Nanobody design against a rhodanese domain-containing protein

A loop tyrosine, flanked by an alanine and a proline, was the most distinctive residue of the site on the target, a rhodanese domain-containing protein. All structures were computed, and every outcome was a prediction drawn from the modelled interface rather than a measurement.

Target sequence: MPSPVSEVPAAPSDIALQHFSRRLTFETDCSDVHASQQAGEVDFVLVDVRGPLAYERGHVPGAINIPTRSLTAQSLAAYPKTTLFVVYCAGPHCNGANKAAVRLATLGYPVKEMIGGVMGWLDEGFRLTGLVERVADTAVSCDC

Starting nanobody: EVQLVESGGGLVQAGGSLRLSCVASGIIYQYQFMAWYRQPPGNERDWVATIISRSPKYADSVKGRFTVSRDNAKNTLYLQMNSLEPEDTATYYCWDGRNRIWGQGTLVTVSS

This is the structural model for those sequences.
Amino acid sequence: MPSPVSEVPAAPSDIALQHFSRRLTFETDCSDVHASQQAGEVDFVLVDVRGPLAYERGHVPGAINIPTRSLTAQSLAAYPKTTLFVVYCAGPHCNGANKAAVRLATLGYPVKEMIGGVMGWLDEGFRLTGLVERVADTAVSCDC
Amino acid sequence: EVQLVESGGGLVQAGGSLRLSCVASGIIYQYQFMAWYRQPPGNERDWVATIISRSPKYADSVKGRFTVSRDNAKNTLYLQMNSLEPEDTATYYCWDGRNRIWGQGTLVTVSS
């Protein structure tokens, strides 16, 4: 009998190529963002789409805070339309970054998600910045 | 609170050069989106140049003539303007994409 992994056959190679190639146009990861920052080769605007309190407690260095509901034509007017936004939220358990990406794409901006969010950043061993206070370990909860 | 102060504007002959400065009262982080805009007399504010880290982008009308740069140790953004034309006459504004604030502007007048 096939294992639980192979019970449903893998897609044909040409379908798999199309699927996974398309994902690379939507997503980047914490390691690539961090590597860009370390090399001084940042050509994107990193956006934390969580609420201001979560951002203040700890966020990815270099990120600005624009909660998803604040992503509007007016609030973004001073960014040229060619600006690449990279959005993230708390982690893979919340879809806040996806919702933010929909808004940015609707407004005509290039956008990718940094997969893993704050949880992925911390799992890589990378540091956050922001206010250092004693807060319960709910810092990675979805606050989108 | 961060404030931005532009300087270096003035009167210059066509073909001349000017260097604008934008000094921030707070720290400019190396990843911070910074931009230059300009507002010609009687017109809307137009995008001129953007810099994130060391990655500049330019409006087509200034490409090859203007250079944006930053000195993070001095919390300062620069715009080097060469081969100036009368059409470059405008008030030039600095914009901080992290704090989403504008400077007060510096006037550049390019005479024939």

Residues were numbered sequentially along each chain, not by an antibody scheme. Each trial made an edit to the parent, the best nanobody up to that point.

Trial 1 made p.Phe33Leu in CDR1, where phenylalanine lay against target Val45, Tyr79 and Pro80. The design came out ahead in the prediction and became the parent. Leucine kept Val45 and Tyr79 but left Pro80, while binder Arg100 gained contact with Tyr79. A compact aliphatic side chain may have fitted this hydrophobic patch better than a rigid ring.

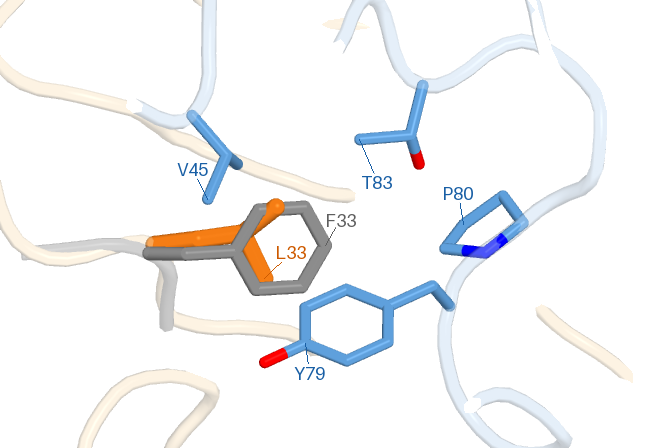
The p.Phe33Leu edit, with the old side chain in gray, the new one in orange, and target Val45, Tyr79, Pro80 and Thr83 in blue. Here and below, any dashes link polar atoms that lie close in one sampled model; the text goes by what most predictions agree on, which may be fewer bonds.

In trial 2, p.Ser53Asn replaced a CDR2 serine that hydrogen-bonded to the target's Gly40 backbone and touched Val42. Predicted binding was weaker, so serine stayed. Asparagine retained the bond but leaned on Gly40 instead of Val42, and binder Tyr31 lost target Pro61. The larger side chain probably sat less snugly against the loop.

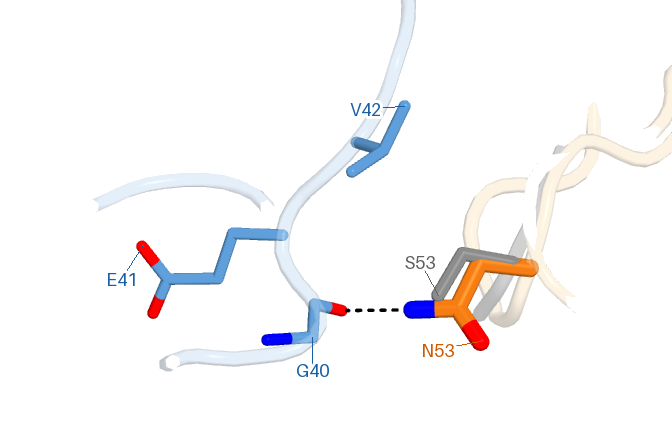
The p.Ser53Asn edit beside target Gly40, Glu41 and Val42.

Trial 3 tested p.Asn99Asp at a CDR3 position with no steady target contact. The prediction was about level, and the parent was retained. Aspartate found no lasting partner either, which may explain why the added charge mattered little.

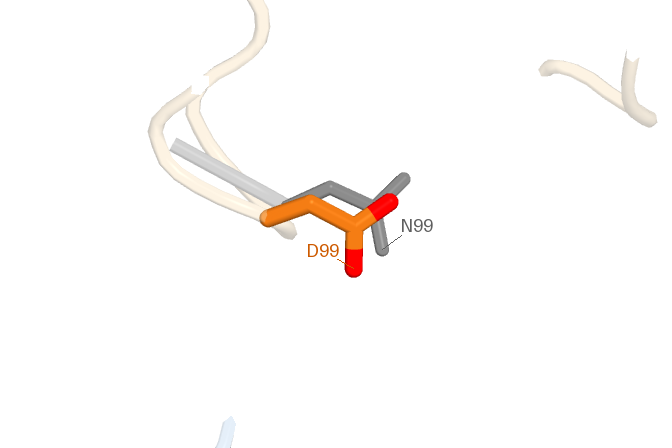
The p.Asn99Asp edit, with no target residue near enough to draw.

Trial 4, p.Ile52Val, shortened a CDR2 residue that rested on target Val42, Asp43 and Phe44. The variant fell behind in the prediction and was dropped. Valine still met Val42 and Asp43 but missed Phe44, suggesting that isoleucine's extra carbon supplied useful packing.

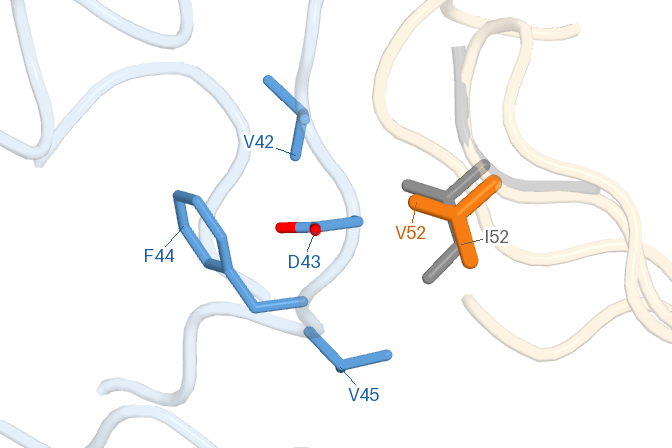
The p.Ile52Val edit with target Val42, Asp43, Phe44 and Val45.

Trial 5 introduced p.Thr50Phe in CDR2, where threonine only grazed target Pro80. Predicted binding was stronger, and the edit was carried forward. Phenylalanine settled against Pro80, although binder Ser55 lost its hydrogen bond to the target's Val42 backbone. Fuller contact with the proline ring plausibly outweighed that loss.

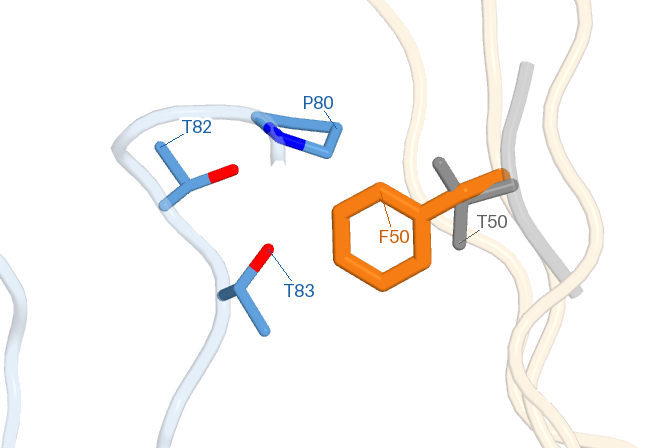
The p.Thr50Phe edit near target Pro80, Thr82 and Thr83.

In trial 6, p.Gly97Tyr changed a CDR3 glycine whose backbone hydrogen-bonded to target Tyr79. The design came out far behind in the prediction, and glycine remained. The new tyrosine touched target Ala78 and Tyr79, but a bond to the Ala78 backbone replaced the original one. Binder Trp95 and Arg100 lost Tyr79, and binder Lys57 lost its hydrogen bond to the target's Thr82 backbone. The bulky ring probably disturbed the fit around Tyr79, at a cost that a new salt bridge from binder Arg54 to target Glu41 did not repay.

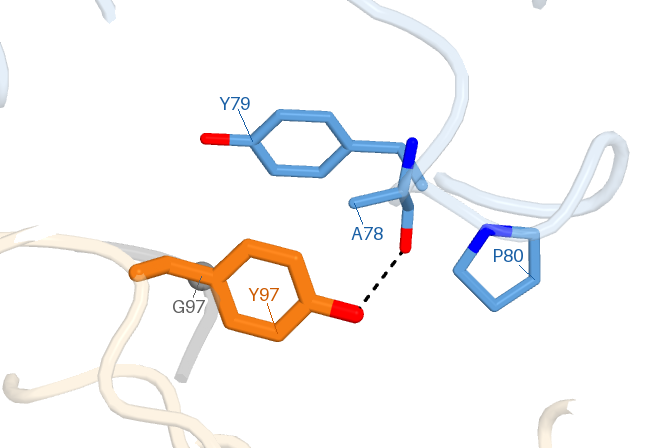
The p.Gly97Tyr edit alongside target Ala78, Tyr79 and Pro80.

Trial 7 made p.Arg100Lys in CDR3, where arginine lay against target Ile66 and Tyr79. Predicted binding hardly changed, and the parent stood. Lysine only brushed target Ile66, Ser75 and Tyr79, so arginine's closer packing apparently contributed little.

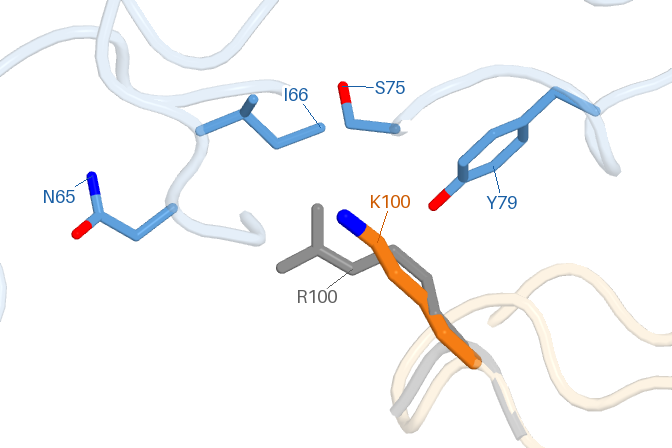
The p.Arg100Lys edit with target Asn65, Ile66, Ser75 and Tyr79.

Trial 8, p.Ile52Leu, moved the branch point of the CDR2 side chain that contacted target Val42, Asp43 and Phe44. Predicted binding was much weaker, and the edit was discarded. Leucine held Asp43 and Phe44 but traded Val42 for Val45. Binder Lys57 lost its bond to the target's Thr82 backbone, while binder Arg54 gained a salt bridge to target Glu41 and binder Arg98 a hydrogen bond to target Tyr55. Since leucine and isoleucine are isomers, shape was the likely cause.

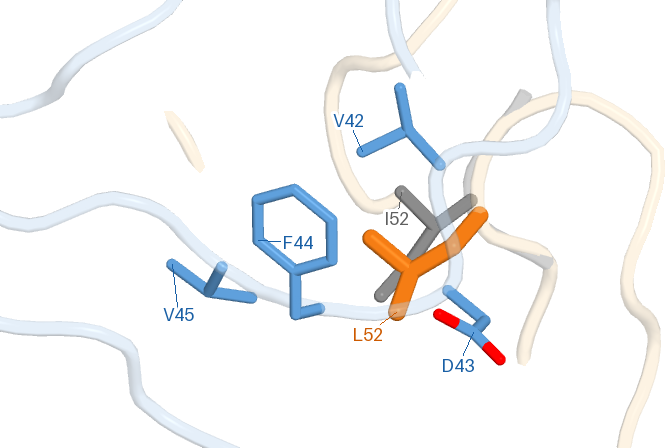
The p.Ile52Leu edit beside target Val42, Asp43, Phe44 and Val45.

Trial 9 tested p.Tyr29Asp in CDR1, where tyrosine had no lasting contact with the target. This variant came out ahead in the prediction and took over as parent. Aspartate made no steady contact either, though binder Leu33 now reached target Pro80 and Thr83. An indirect effect on the loop was possible, but the contacts at position 29 did not explain the gain.

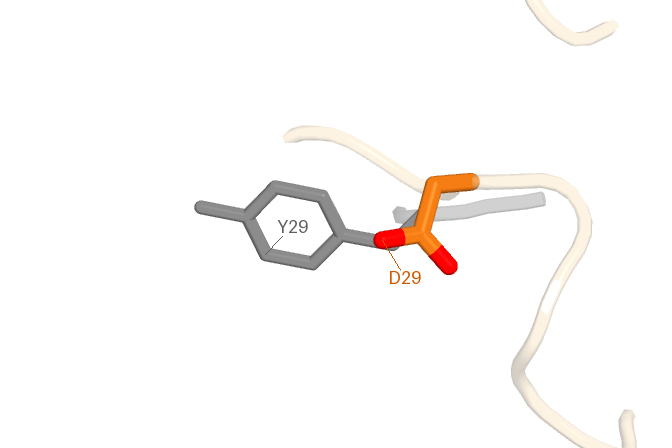
The p.Tyr29Asp edit, with no target residue close enough to show.

In trial 10, p.Gln30Glu replaced a CDR1 glutamine that hydrogen-bonded to the target's Gln37 backbone. The two designs were roughly even in the prediction, and glutamine was kept. Glutamate merely skimmed target Gln37 and Gly40, and binder Leu33 lost target Pro80. A carboxylate cannot donate a hydrogen bond as an amide can, but this bond seemed dispensable.

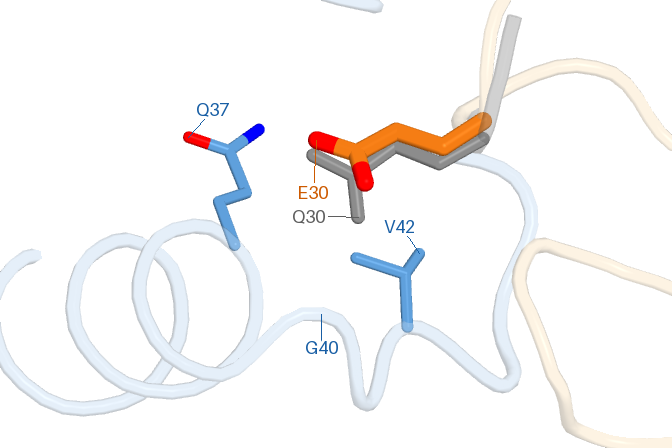
The p.Gln30Glu edit near target Gln37, Gly40 and Val42.

Trial 11 repeated p.Arg100Lys on the newer parent, in which the CDR3 arginine rested on target Ile66. Predicted binding stayed about the same, leaving the parent in place. Lysine made glancing contact with target Ile66, Ser75 and Tyr79, and binder Leu33 slipped off target Pro80. Either long, positive side chain appeared acceptable.

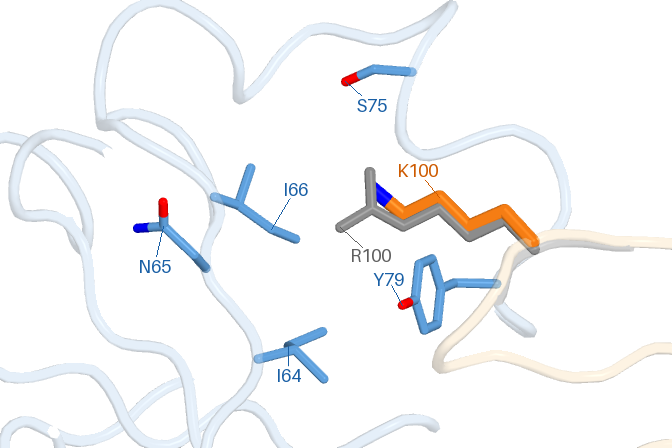
The p.Arg100Lys edit with target Ile64, Asn65, Ile66, Ser75 and Tyr79.

Trial 12 introduced p.Leu33Tyr in CDR1, where leucine nestled against target Val45, Pro80 and Thr83. The prediction put it far behind the parent, and it was dropped. Tyrosine retained only Val45. Binder Lys57 lost its bond to the target's Thr82 backbone, while binder Ser55 regained its bond to the target's Val42 backbone. As with phenylalanine, a ring seemed to fit poorly, and the hydroxyl may have added crowding or been costly to bury.

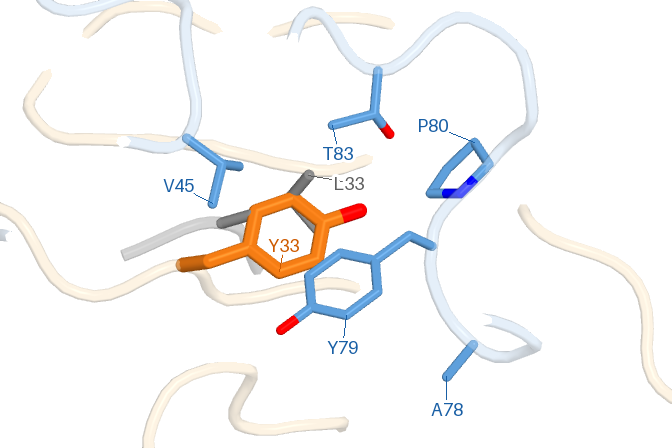
The p.Leu33Tyr edit among target Val45, Ala78, Tyr79, Pro80 and Thr83.

Trial 13, p.Ser53Lys, changed the CDR2 serine that bonded to the target's Gly40 backbone and touched Val42. Predicted binding was far weaker, so the parent continued. Lysine lay along Gly40 and Val42 but bonded to the target's Gln37 backbone instead. Binder Leu33 gained contact with target Tyr79, and binder Ser55 and Arg100 gained hydrogen bonds to the target backbone at Val42 and Ser75, respectively. These gains did not explain the result, but together with the asparagine trial it suggested that the position suited a small side chain.

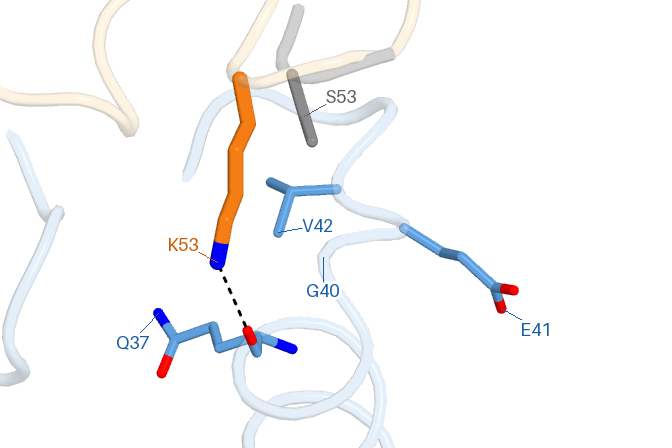
The p.Ser53Lys edit beside target Gln37, Gly40, Glu41 and Val42.

In trial 14, p.Gly97Ile replaced the CDR3 glycine whose backbone bonded to target Tyr79. The variant came out far behind in the prediction and was set aside. It could not be placed reliably on the target, so its contacts were unknown. Like tyrosine, isoleucine may have needed more room, or allowed less backbone freedom, than this spot tolerated.

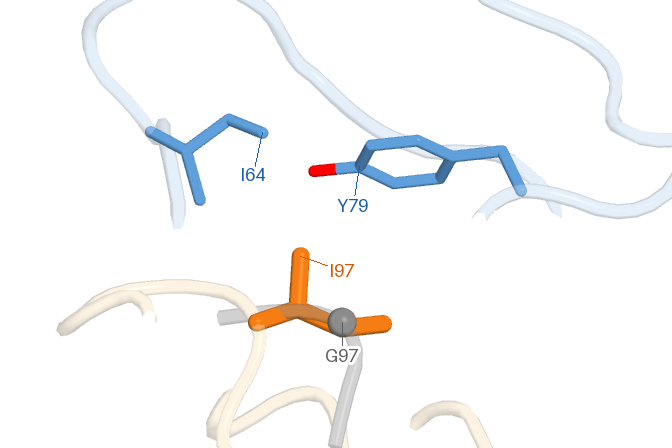
The p.Gly97Ile edit with target Ile64 and Tyr79.

Trial 15 made p.Leu33Thr at the CDR1 position touching target Val45, Pro80 and Thr83. Much weaker binding was predicted, and leucine stayed. The modelled complex was too uncertain to assign contacts. Threonine, being shorter and more polar, may have left the hydrophobic patch underfilled.

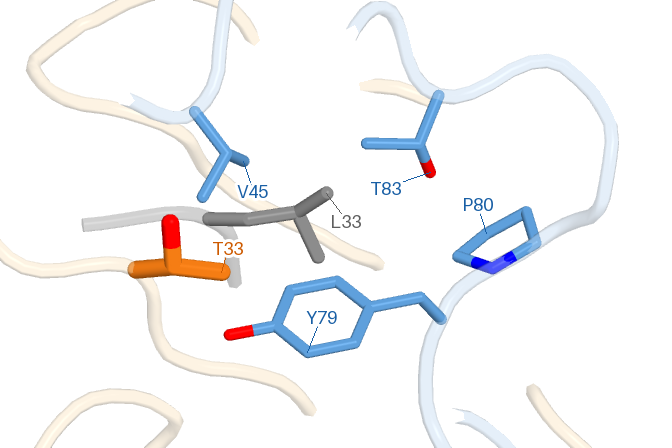
The p.Leu33Thr edit with target Val45, Tyr79, Pro80 and Thr83.

Trial 16 tested p.Phe50Asn in CDR2, where phenylalanine lay on target Pro80 and Thr82. The prediction was essentially a tie, and the parent was kept. Asparagine held Pro80 but not Thr82. The earlier gain over threonine therefore probably reflected steady contact with Pro80, or removal of a beta-branched side chain, rather than a need for an aromatic ring.

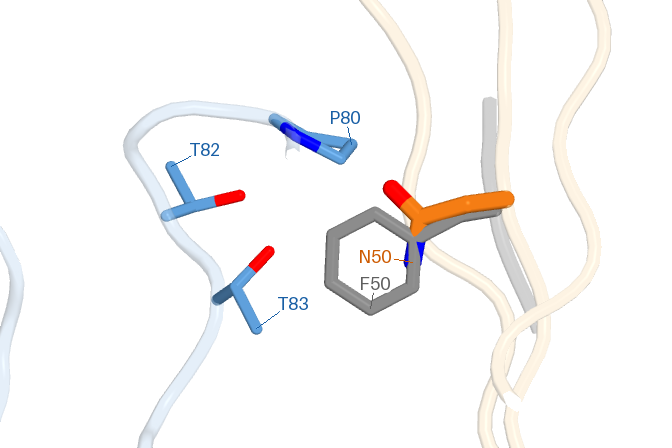
The p.Phe50Asn edit near target Pro80, Thr82 and Thr83.

The best design overall came from trial 9 and carried p.Tyr29Asp, p.Phe33Leu and p.Thr50Phe. Its predicted binding was far stronger than that of the starting nanobody, and its interface was modelled with confidence.

Final nanobody: EVQLVESGGGLVQAGGSLRLSCVASGIIDQYQLMAWYRQPPGNERDWVAFIISRSPKYADSVKGRFTVSRDNAKNTLYLQMNSLEPEDTATYYCWDGRNRIWGQGTLVTVSS

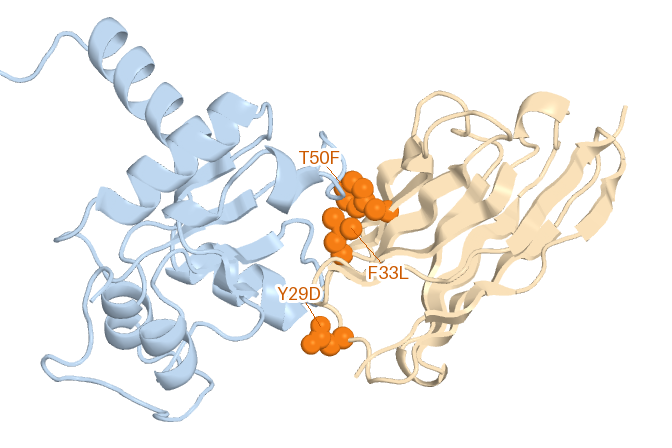
The whole final complex, with the target in pale blue, the binder in pale orange, and side chains that differ from the start as orange spheres.

Against this target, the predictions favored a close fit to the loops around its Tyr79 and Val42. On the binder, that meant a medium-sized aliphatic leucine at 33, isoleucine's reach and branching at 52, a small serine at 53, and glycine at 97 with its backbone bonded to target Tyr79. Position 50 did best with a side chain resting on target Pro80, whether phenylalanine or asparagine. Aspartate was preferred to tyrosine at 29 for unclear reasons, while conservative edits at 30, 99 and 100 made little difference.

Several unedited binder residues also formed the modelled interface. Tyr31 lay against target Gln37, Val42 and Gly62, while Tyr37, Trp47, Trp95 and Trp102 gathered around the target's Ala78 to Pro80 stretch. Binder Arg54 and Lys57 hydrogen-bonded to the target backbone, and loss of the Lys57 bond accompanied several large setbacks, though no trial isolated its role. The predictions argued for avoiding aromatic rings or threonine at binder position 33, valine or leucine at 52, longer side chains at 53, and bulky replacements for glycine at 97.